# Shaping a nanobody against holo-[acyl-carrier-protein] synthase

Target, the synthase from Blochmanniella pennsylvanica: MIHGIGIDIVDIRKIKKIITHSGDKLATRILSKSEWKIYKNKKHPVHFLAKRFAAKEAVSKAFGTGINQGVTFNQIEIFNDKLGKPMLHLFSCTALLANKLSLKKMHITLSDTNSYACAFVILER

Starting nanobody (VHH): QLQLVESGGGLVQAGGSMRLSCAASRNIEYDYVGWHRQAPGKQRELVAKIRGEDTEYADSVKGRFTISRDNTKNTVYLQMNSLKVEDTAVYYCAATRPNEFPTYWGQGTQVTVSS

Predicted complex (target, then binder):
């Protein structure tokens, strides 16, 4: 049974402006520890951060509770398996919220162009 | 369904060492796998967890316990050194799979540290 769905579209140029003006402050706030290690070594950190931001916004929307209701972006980790399929882990309070909602599975897909990153998330109960 | 089987527990003298094993029925390469323990009359607490190269430890075991894994055997280990009586507990293996929310638990293995 579907608990919720979320989609988000991020303008990559807006992410570039944030990095230009504020450095890595956004990244430190939204990335997990493992994602941060990847980000710091990325050839194209703006695209990486934009995709992660879109994905974590989509997760939050799929929960239907917003950031201040136990969904915290650095408690969401997105990575790819060997075939490039996006995968997701939750931690801490965000994982506890998933338990409270009796969630069983999640599905995520990402897409991007030169200008936009998009993410779509389904949460199953 | 992921199944987890712990082994390696038993009786050990304080100051001694012991190694616990957690064998998984499926590949755990992308999983967070950890050890929790529950002493009599206490709440279950996280001891250590691992995913890939990333490890995390409870403050009470840092420097004494080491978590590691062997992906070819789908097995996670907990090396426990400088054991104390306070380490006496049932040790449970737990795993969280990517894209899944429920935690999978083993049945537990007793560790008893005698003074």
């Amino acid at each position: 049974m579907i608990h919720g769905i979320g989609i988000d579209i991020v303008d990559i140029r807006k992410i570039k402006k944030i990095i230009t003006h504020s450095g890595d402050k956004l990244a430190t706030r939204i990335l997990s520890k493992s994602e941060w290690k990847i980000y710091k070594n990325k050839k194209h950190p703006v695209h990486f951060l934009a995709k992660r931001f879109a994905a974590k916004e989509a997760v939050s929307k799929a929960f239907g509770t917003g950031i201040n209701q136990g969904v915290t972006f650095n408690q969401i980790e997105i990575f790819n398996d060997k075939l490039g399929k996006p995968m997701l882990h939750l931690f801490s309070c965000t994982a506890l919220l998933a338990n409270k909602l009796s969630l069983k599975k999640m599905h995520i897909t990402l897409s991007d162009t030169n200008s936009y990153a998009c993410a779509f998330v389904i949460l199953e109960r | 369904q992921l199944q987890l089987v712990e082994s390696g527990g038993g009786l050990v003298q304080a100051g001694g060492s012991m190694r616990l094993s957690c064998a998984a029925s499926r590949n755990i390469e992308y999983d967070y796998v950890g050890w929790h323990r529950q002493a009599p009359g206490k709440q279950r607490e996280l001891v250590a967890k691992i995913r890939g190269e990333d490890t995390e430890y409870a403050d009470s075991v840092k420097g004494r316990f080491t978590i590691s894994r062997d992906n070819t055997k789908n097995t996670v280990y907990l090396q426990m050194n400088s054991l104390k009586v306070e380490d006496t507990a049932v040790y449970y293996c737990a795993a969280t799979r990517p894209n899944e929310f429920p935690t999978y638990w083993g049945q537990g293995t007793q560790v008893t540290v005698s003074s």

The site centres on target strands bearing Glu77, Phe79, Met87, His89 and Met106, flanked by helices bearing Ser34, Lys37 and Ala98. Of the nanobody's three binding loops, CDR1 lies over target Phe79 and His89, CDR2 reaches Ser34 and Lys37, and CDR3 pairs with the backbone of Leu88, Lys104 and Met106. Numbering is sequential along each chain and follows no antibody scheme.

All structures and outcomes here are computed, not measured. Each mutant is made from and compared with the parent sequence, the best design so far, and its replacements carry forward only if it improves on that parent.

## The CDR2 edge and the CDR3 pocket

D54T replaces binder Asp54, which forms a salt bridge with target Lys37. On this prediction, binding would be about the same. Thr54 makes no lasting contact, so the bridge seems to be worth little, as is common for charge pairs exposed to water.

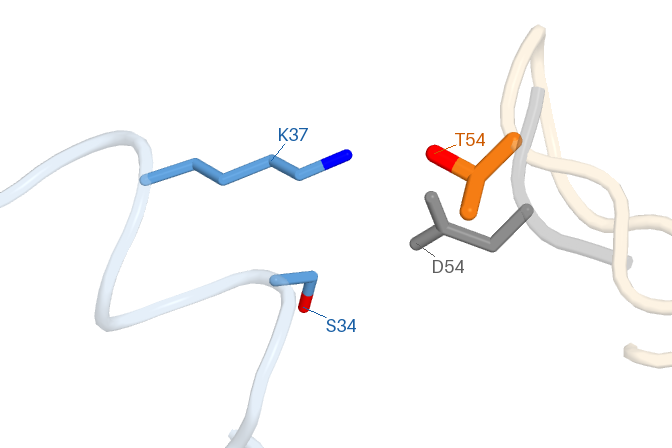
D54T beside target Ser34 and Lys37, with the old side chain gray, the new one orange and target residues blue. Dashes in these pictures mark polar contacts in a single prediction; the text follows the consensus of the predictions, so the two can differ.

F101L and P102G come together. Binder Phe101 sits in a pocket lined by target Leu90, Ala98, Leu123 and Leu103 through Met106, while Pro102 rests against target Lys104. The pair is flagged for a possible affinity gain and enters the parent sequence. Leu101 keeps the backbone hydrogen bond with target Lys104 and every pocket contact except Leu123, and Gly102 has no stable partner. A smaller side chain or a more flexible backbone may seat the loop better, but the two effects cannot be separated.

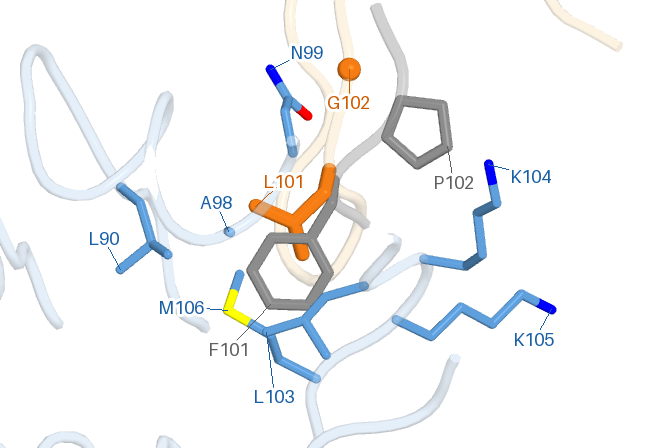
F101L and P102G with target Leu90, Ala98, Leu103, Lys104 and Met106.

## Around target His89 and the neighbouring pocket

Y32W is paired with T96I. Binder Tyr32 hydrogen-bonds to target Glu77 and lies against Glu77, His89 and Phe91; binder Thr96 only grazes His89. In this mutant, predicted recognition of the target roughly equals that of the parent. Trp32 reproduces the tyrosine's contacts, and Ile96 remains at the margin. Binder Tyr30 gains contact with target Met87 while binder Arg51 loses its hydrogen bond to target Ser34, perhaps an even trade.

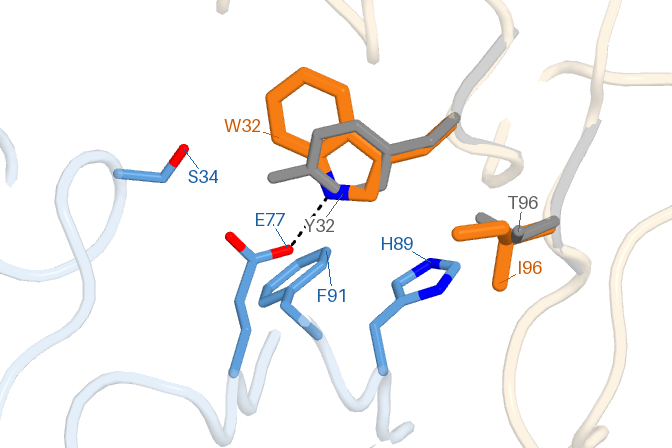
Y32W and T96I near target Ser34, Glu77, His89 and Phe91.

Y32P removes the same tyrosine from its place against target Glu77, His89 and Phe91. When proline is introduced, the modelled complex is weaker. Pro32 touches only His89. Losing the aromatic surface and the hydrogen bond is the likely cost, although proline may also strain the backbone.

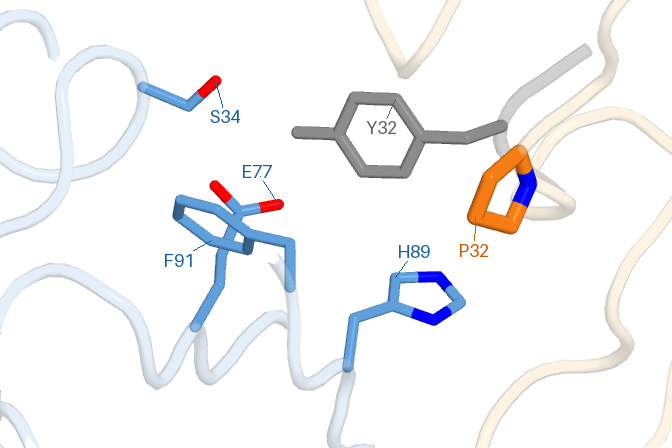
Y32P with target Glu77, His89 and Phe91.

L101V shortens the binder side chain that meets target Leu90, Ala98 and Leu103 through Met106. Compared with the parent, it is predicted to enhance affinity, and it is kept. Val101 gives up target Leu90 and Lys105, picks up the target's Asn99, and retains the backbone bond with Lys104. Valine's branched shape favors an extended backbone, which may suit pairing with this strand, and its compactness may ease the fit.

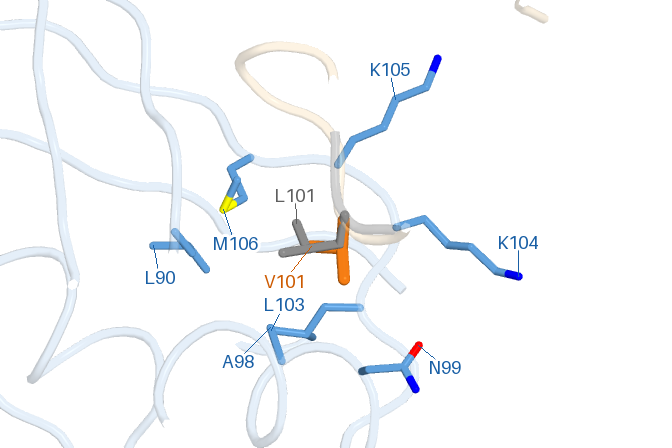
L101V among target Leu90, Ala98, Asn99, Lys104 and Met106.

E29D, Y30W and P98F alter two loops. Binder Glu29 forms a salt bridge with target Lys82. Binder Tyr30 leans on target Phe79 and Asp81, with hydrogen bonds to His89 and the Lys82 backbone, and binder Pro98 nestles against target Phe79, Met87 and His89. Following these replacements, the complex shows impaired binding in the prediction. Asp29 loses the bridge, Trp30 touches more residues but makes neither hydrogen bond, and Phe98 loses Phe79. Added bulk apparently cannot repay these losses, though no single replacement can be blamed.

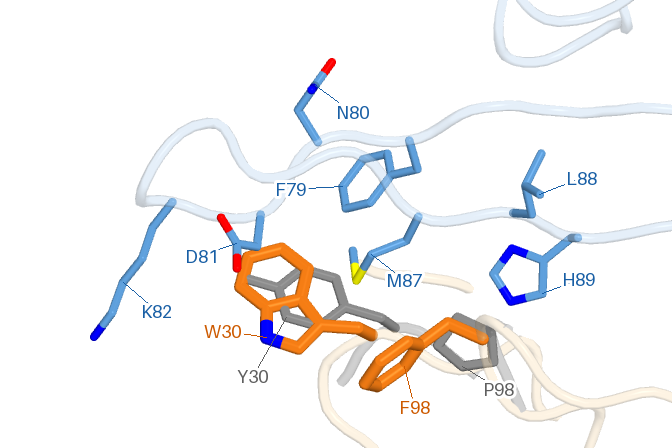
Y30W and P98F with target Phe79, Asp81, Lys82, Met87 and His89.

## CDR3 along the target's strands

The next mutant combines D31A, Y32N and N99R. Binder Asp31 brushes target His89, and binder Tyr32 spans target Glu77, His89 and Phe91. Binder Asn99 touches target Met87, pairs backbone to backbone with Leu88 and Met106, and makes a further hydrogen bond to the Leu88 backbone. On this prediction, binding would be much weaker. Ala31 stays marginal and Asn32 keeps only His89. Arg99 preserves the backbone pairing, but loses the further bond and brings positive charge near target Lys85. Both repulsion and the missing aromatic ring could contribute.

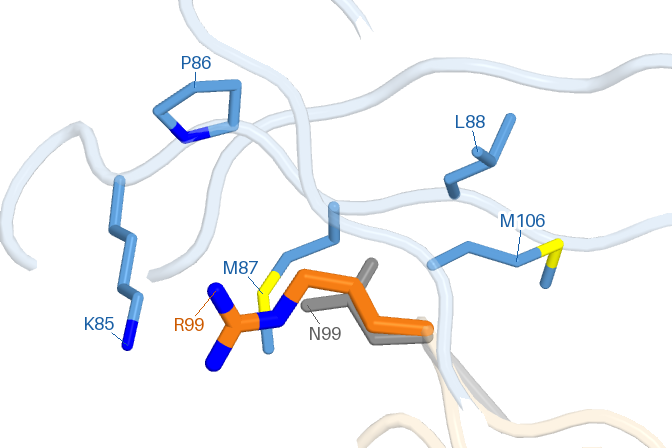
N99R beside target Lys85, Met87, Leu88 and Met106.

V101W puts tryptophan where binder Val101 meets target Ala98, Asn99, Leu103, Lys104 and Met106. The computed result flags a large possible loss of affinity. Trp101 reaches target Leu90, Lys105 and Leu123, much as the original phenylalanine does, and loses target Asn99. The contacts alone do not explain so large a drop; the ring may crowd the pocket.

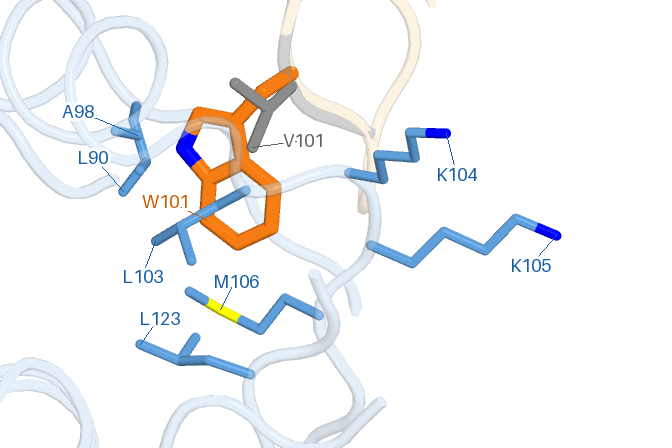
V101W among target Leu90, Ala98, Lys104, Met106 and Leu123.

N99P replaces the binder asparagine that hydrogen-bonds to target Leu88 and Met106. In this mutant, predicted recognition is far poorer than in the parent. Pro99 touches target Met87 and His107 and keeps the Met106 bond, but the bonds to Leu88 vanish. Binder Tyr30 also loses its hydrogen bonds and its contact with target Phe79. Proline has neither a backbone NH nor a side-chain amide, which probably explains the broken pairing.

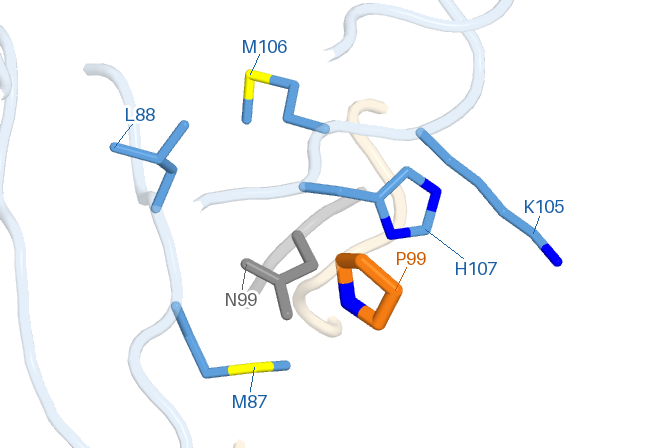
N99P with target Met87, Leu88, Met106 and His107.

P98W, N99D and V101M change the binder's proline on target Phe79, its asparagine bonded to target Leu88, and its pocket valine. When all three are introduced, the complex is expected to be far weaker. The nanobody cannot be placed reliably, so no contacts are available to explain the result.

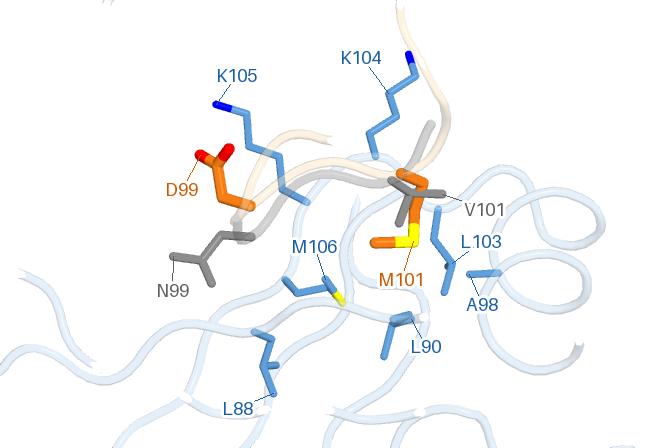
V101M and N99D with target Leu88, Leu90, Ala98 and Met106.

Y32R, R97Q and V101F replace the binder's tyrosine bonded to target Glu77, its arginine skimming target His89, and its pocket valine. Compared with the parent, the mutant is predicted to reduce affinity sharply. Arg32 keeps target His89 and Phe91 but loses Glu77 despite their opposite charges. Gln97 stays peripheral, Phe101 reaches target Leu90 and Lys105, and CDR2 loses its hydrogen bonds to target Ser34. The missing Glu77 bond and renewed bulk in the pocket are both plausible causes.

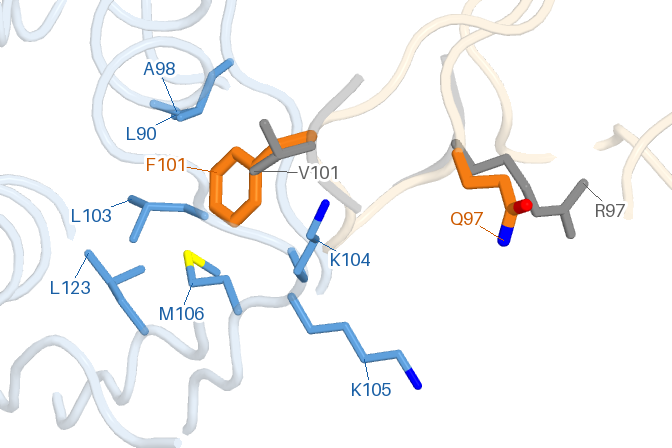
V101F and R97Q with target Leu90, Ala98, Lys104, Met106 and Leu123.

## From CDR2 across the central strands

R51S removes the binder arginine that forms a salt bridge with target Glu77 and a hydrogen bond with Ser34. Following the replacement, computed binding is essentially unchanged. Ser51 has no persistent contact, and binder Asp54 also loses its bond to target Ser34. As with D54T, these polar links seem to add little net stability.

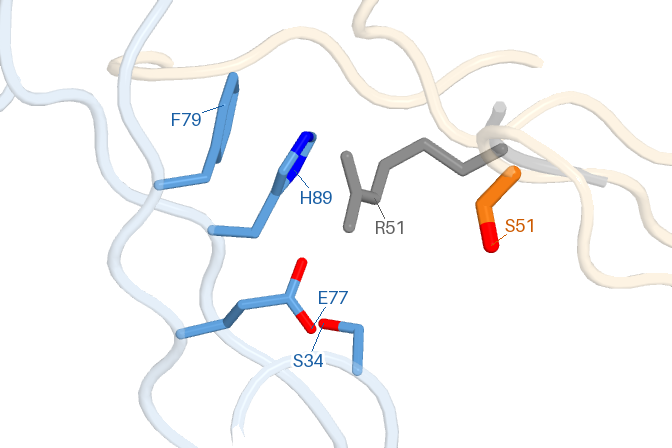
R51S near target Ser34, Glu77, Phe79 and His89.

E29Q, N99Y and V101Q alter the binder residues that bridge to target Lys82, bond to target Leu88 and occupy the pocket, respectively. On this prediction, they would make binding much weaker. No trustworthy arrangement of the complex emerges, leaving the cause unresolved.

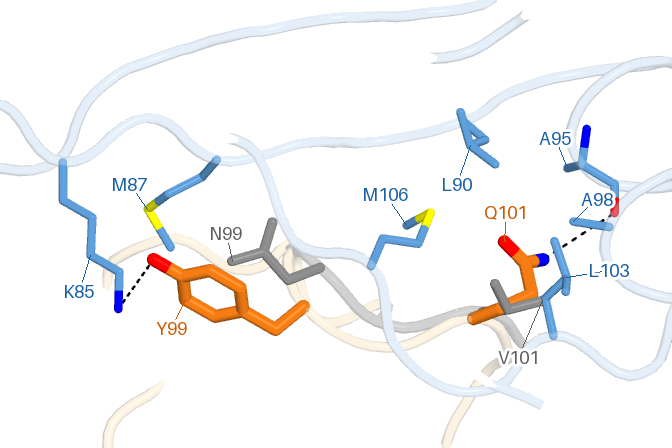
V101Q and N99Y with target Lys85, Met87, Ala95, Ala98 and Met106.

P98I accompanies V101Q in another mutant. Binder Pro98 contacts target Phe79, Met87 and His89, and binder Val101 contacts the pocket, including target Leu103 and Met106. The prediction flags a large possible affinity loss. Ile98 trades target Phe79 for Leu88. Gln101 leaves Leu103 and Met106 and hydrogen-bonds to the backbone of target Ala95, while binder Tyr30 loses its bond to target His89. A polar amide probably suits the greasy pocket poorly, though removing the proline may matter too.

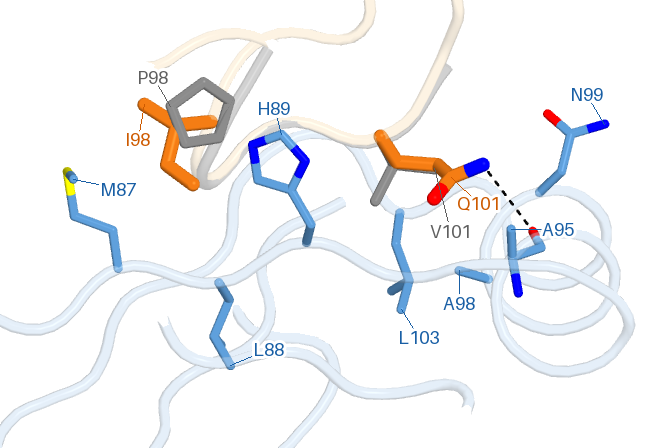
V101Q and P98I with target Met87, Leu88, His89, Ala95 and Ala98.

D54N, R97Q and P98W come next. Binder Asp54 engages target Ser34 and Lys37, binder Arg97 scarcely meets target His89, and binder Pro98 sits on target Phe79, Met87 and His89. In this mutant, modelled recognition is far poorer. Asn54 keeps just a hydrogen bond to Lys37, and Gln97 remains marginal. Trp98 spreads onto target Glu77, Ile78 and Leu88, while binder Tyr30 loses its bond to His89. The large ring may displace CDR1, but its effect is not isolated.

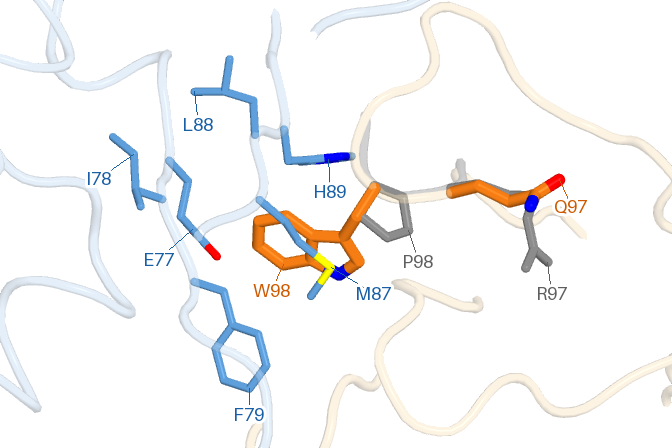
P98W and R97Q with target Glu77, Ile78, Phe79, Met87 and His89.

Y32K, P98G and N99D replace the binder's tyrosine and proline around target His89, along with its asparagine at target Leu88. When they are introduced, the predicted complex is much weaker. Its geometry is too uncertain to assign contacts. On chemical grounds, the loss of an aromatic ring, a rigid residue and a side-chain hydrogen-bond donor could each contribute.

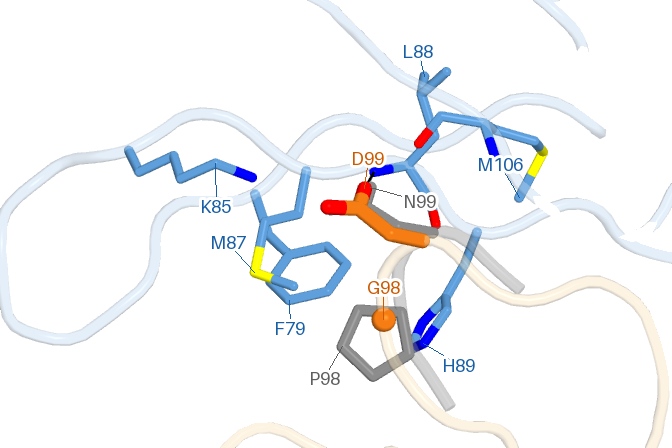
N99D and P98G with target Phe79, Met87, Leu88, His89 and Met106.

Y32W, D54F and T96I involve all three loops. Binder Tyr32 lies on target Glu77, His89 and Phe91, binder Asp54 makes polar links to target Ser34 and Lys37, and binder Thr96 just reaches His89. Compared with the parent, this mutant is predicted to enhance affinity, and all three replacements are kept. Trp32 preserves the tyrosine's contacts, Phe54 lies against target Ser34, Lys37 and Ile38, and Ile96 now settles onto target His89 and Phe91. Binder Tyr30 again gains target Met87, and binder Arg51 loses its Ser34 bond.

Since Y32W with T96I makes little difference earlier, nonpolar packing of Phe54 against the helix is an attractive explanation. That earlier mutant carries Leu101, however, so the gain may depend on the combination.

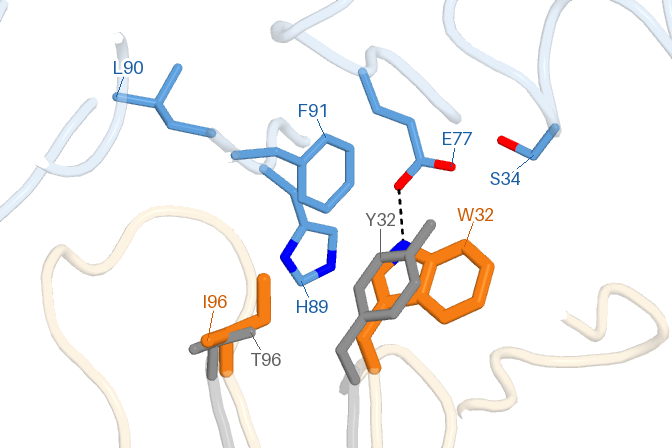
Y32W and T96I with target Glu77, His89, Leu90 and Phe91.

## The whole interface

This last mutant is the best design overall and is predicted to bind far better than the start. It carries Y32W, D54F, T96I, F101V and P102G.

Final sequence: QLQLVESGGGLVQAGGSMRLSCAASRNIEYDWVGWHRQAPGKQRELVAKIRGEFTEYADSVKGRFTISRDNTKNTVYLQMNSLKVEDTAVYYCAAIRPNEVGTYWGQGTQVTVSS

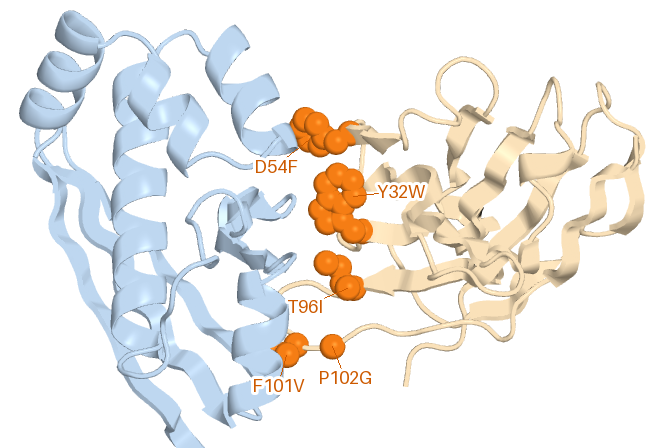
The final complex, with the target pale blue, the binder pale orange and side chains that differ from the start as orange spheres.

The predictions favor a CDR3 that pairs with the backbone of target Leu88, Lys104 and Met106. Binder position 101 does best with a compact hydrophobic side chain, valine ahead of leucine. Position 99 favors asparagine, which offers both backbone and side-chain hydrogen bonds. Pro98 appears worth keeping, although it is only ever replaced alongside other residues.

Over the central strands, the predictions favor an aromatic residue at binder position 32 that can hydrogen-bond to target Glu77, either tyrosine or tryptophan. Support for binder Tyr30, Gly102 and the hydrophobic Phe54 and Ile96 comes only from combined replacements. The salt bridges of binder Arg51 and Asp54 each appear dispensable.

The changes to avoid are proline at binder position 32 or 99, a bulky ring at 101, and probably a polar side chain at 101 or positive charge near target Lys85. Across this site, predicted binding seems to depend more on side chains that fit while preserving the central hydrogen bonds than on side chains that touch more of the target.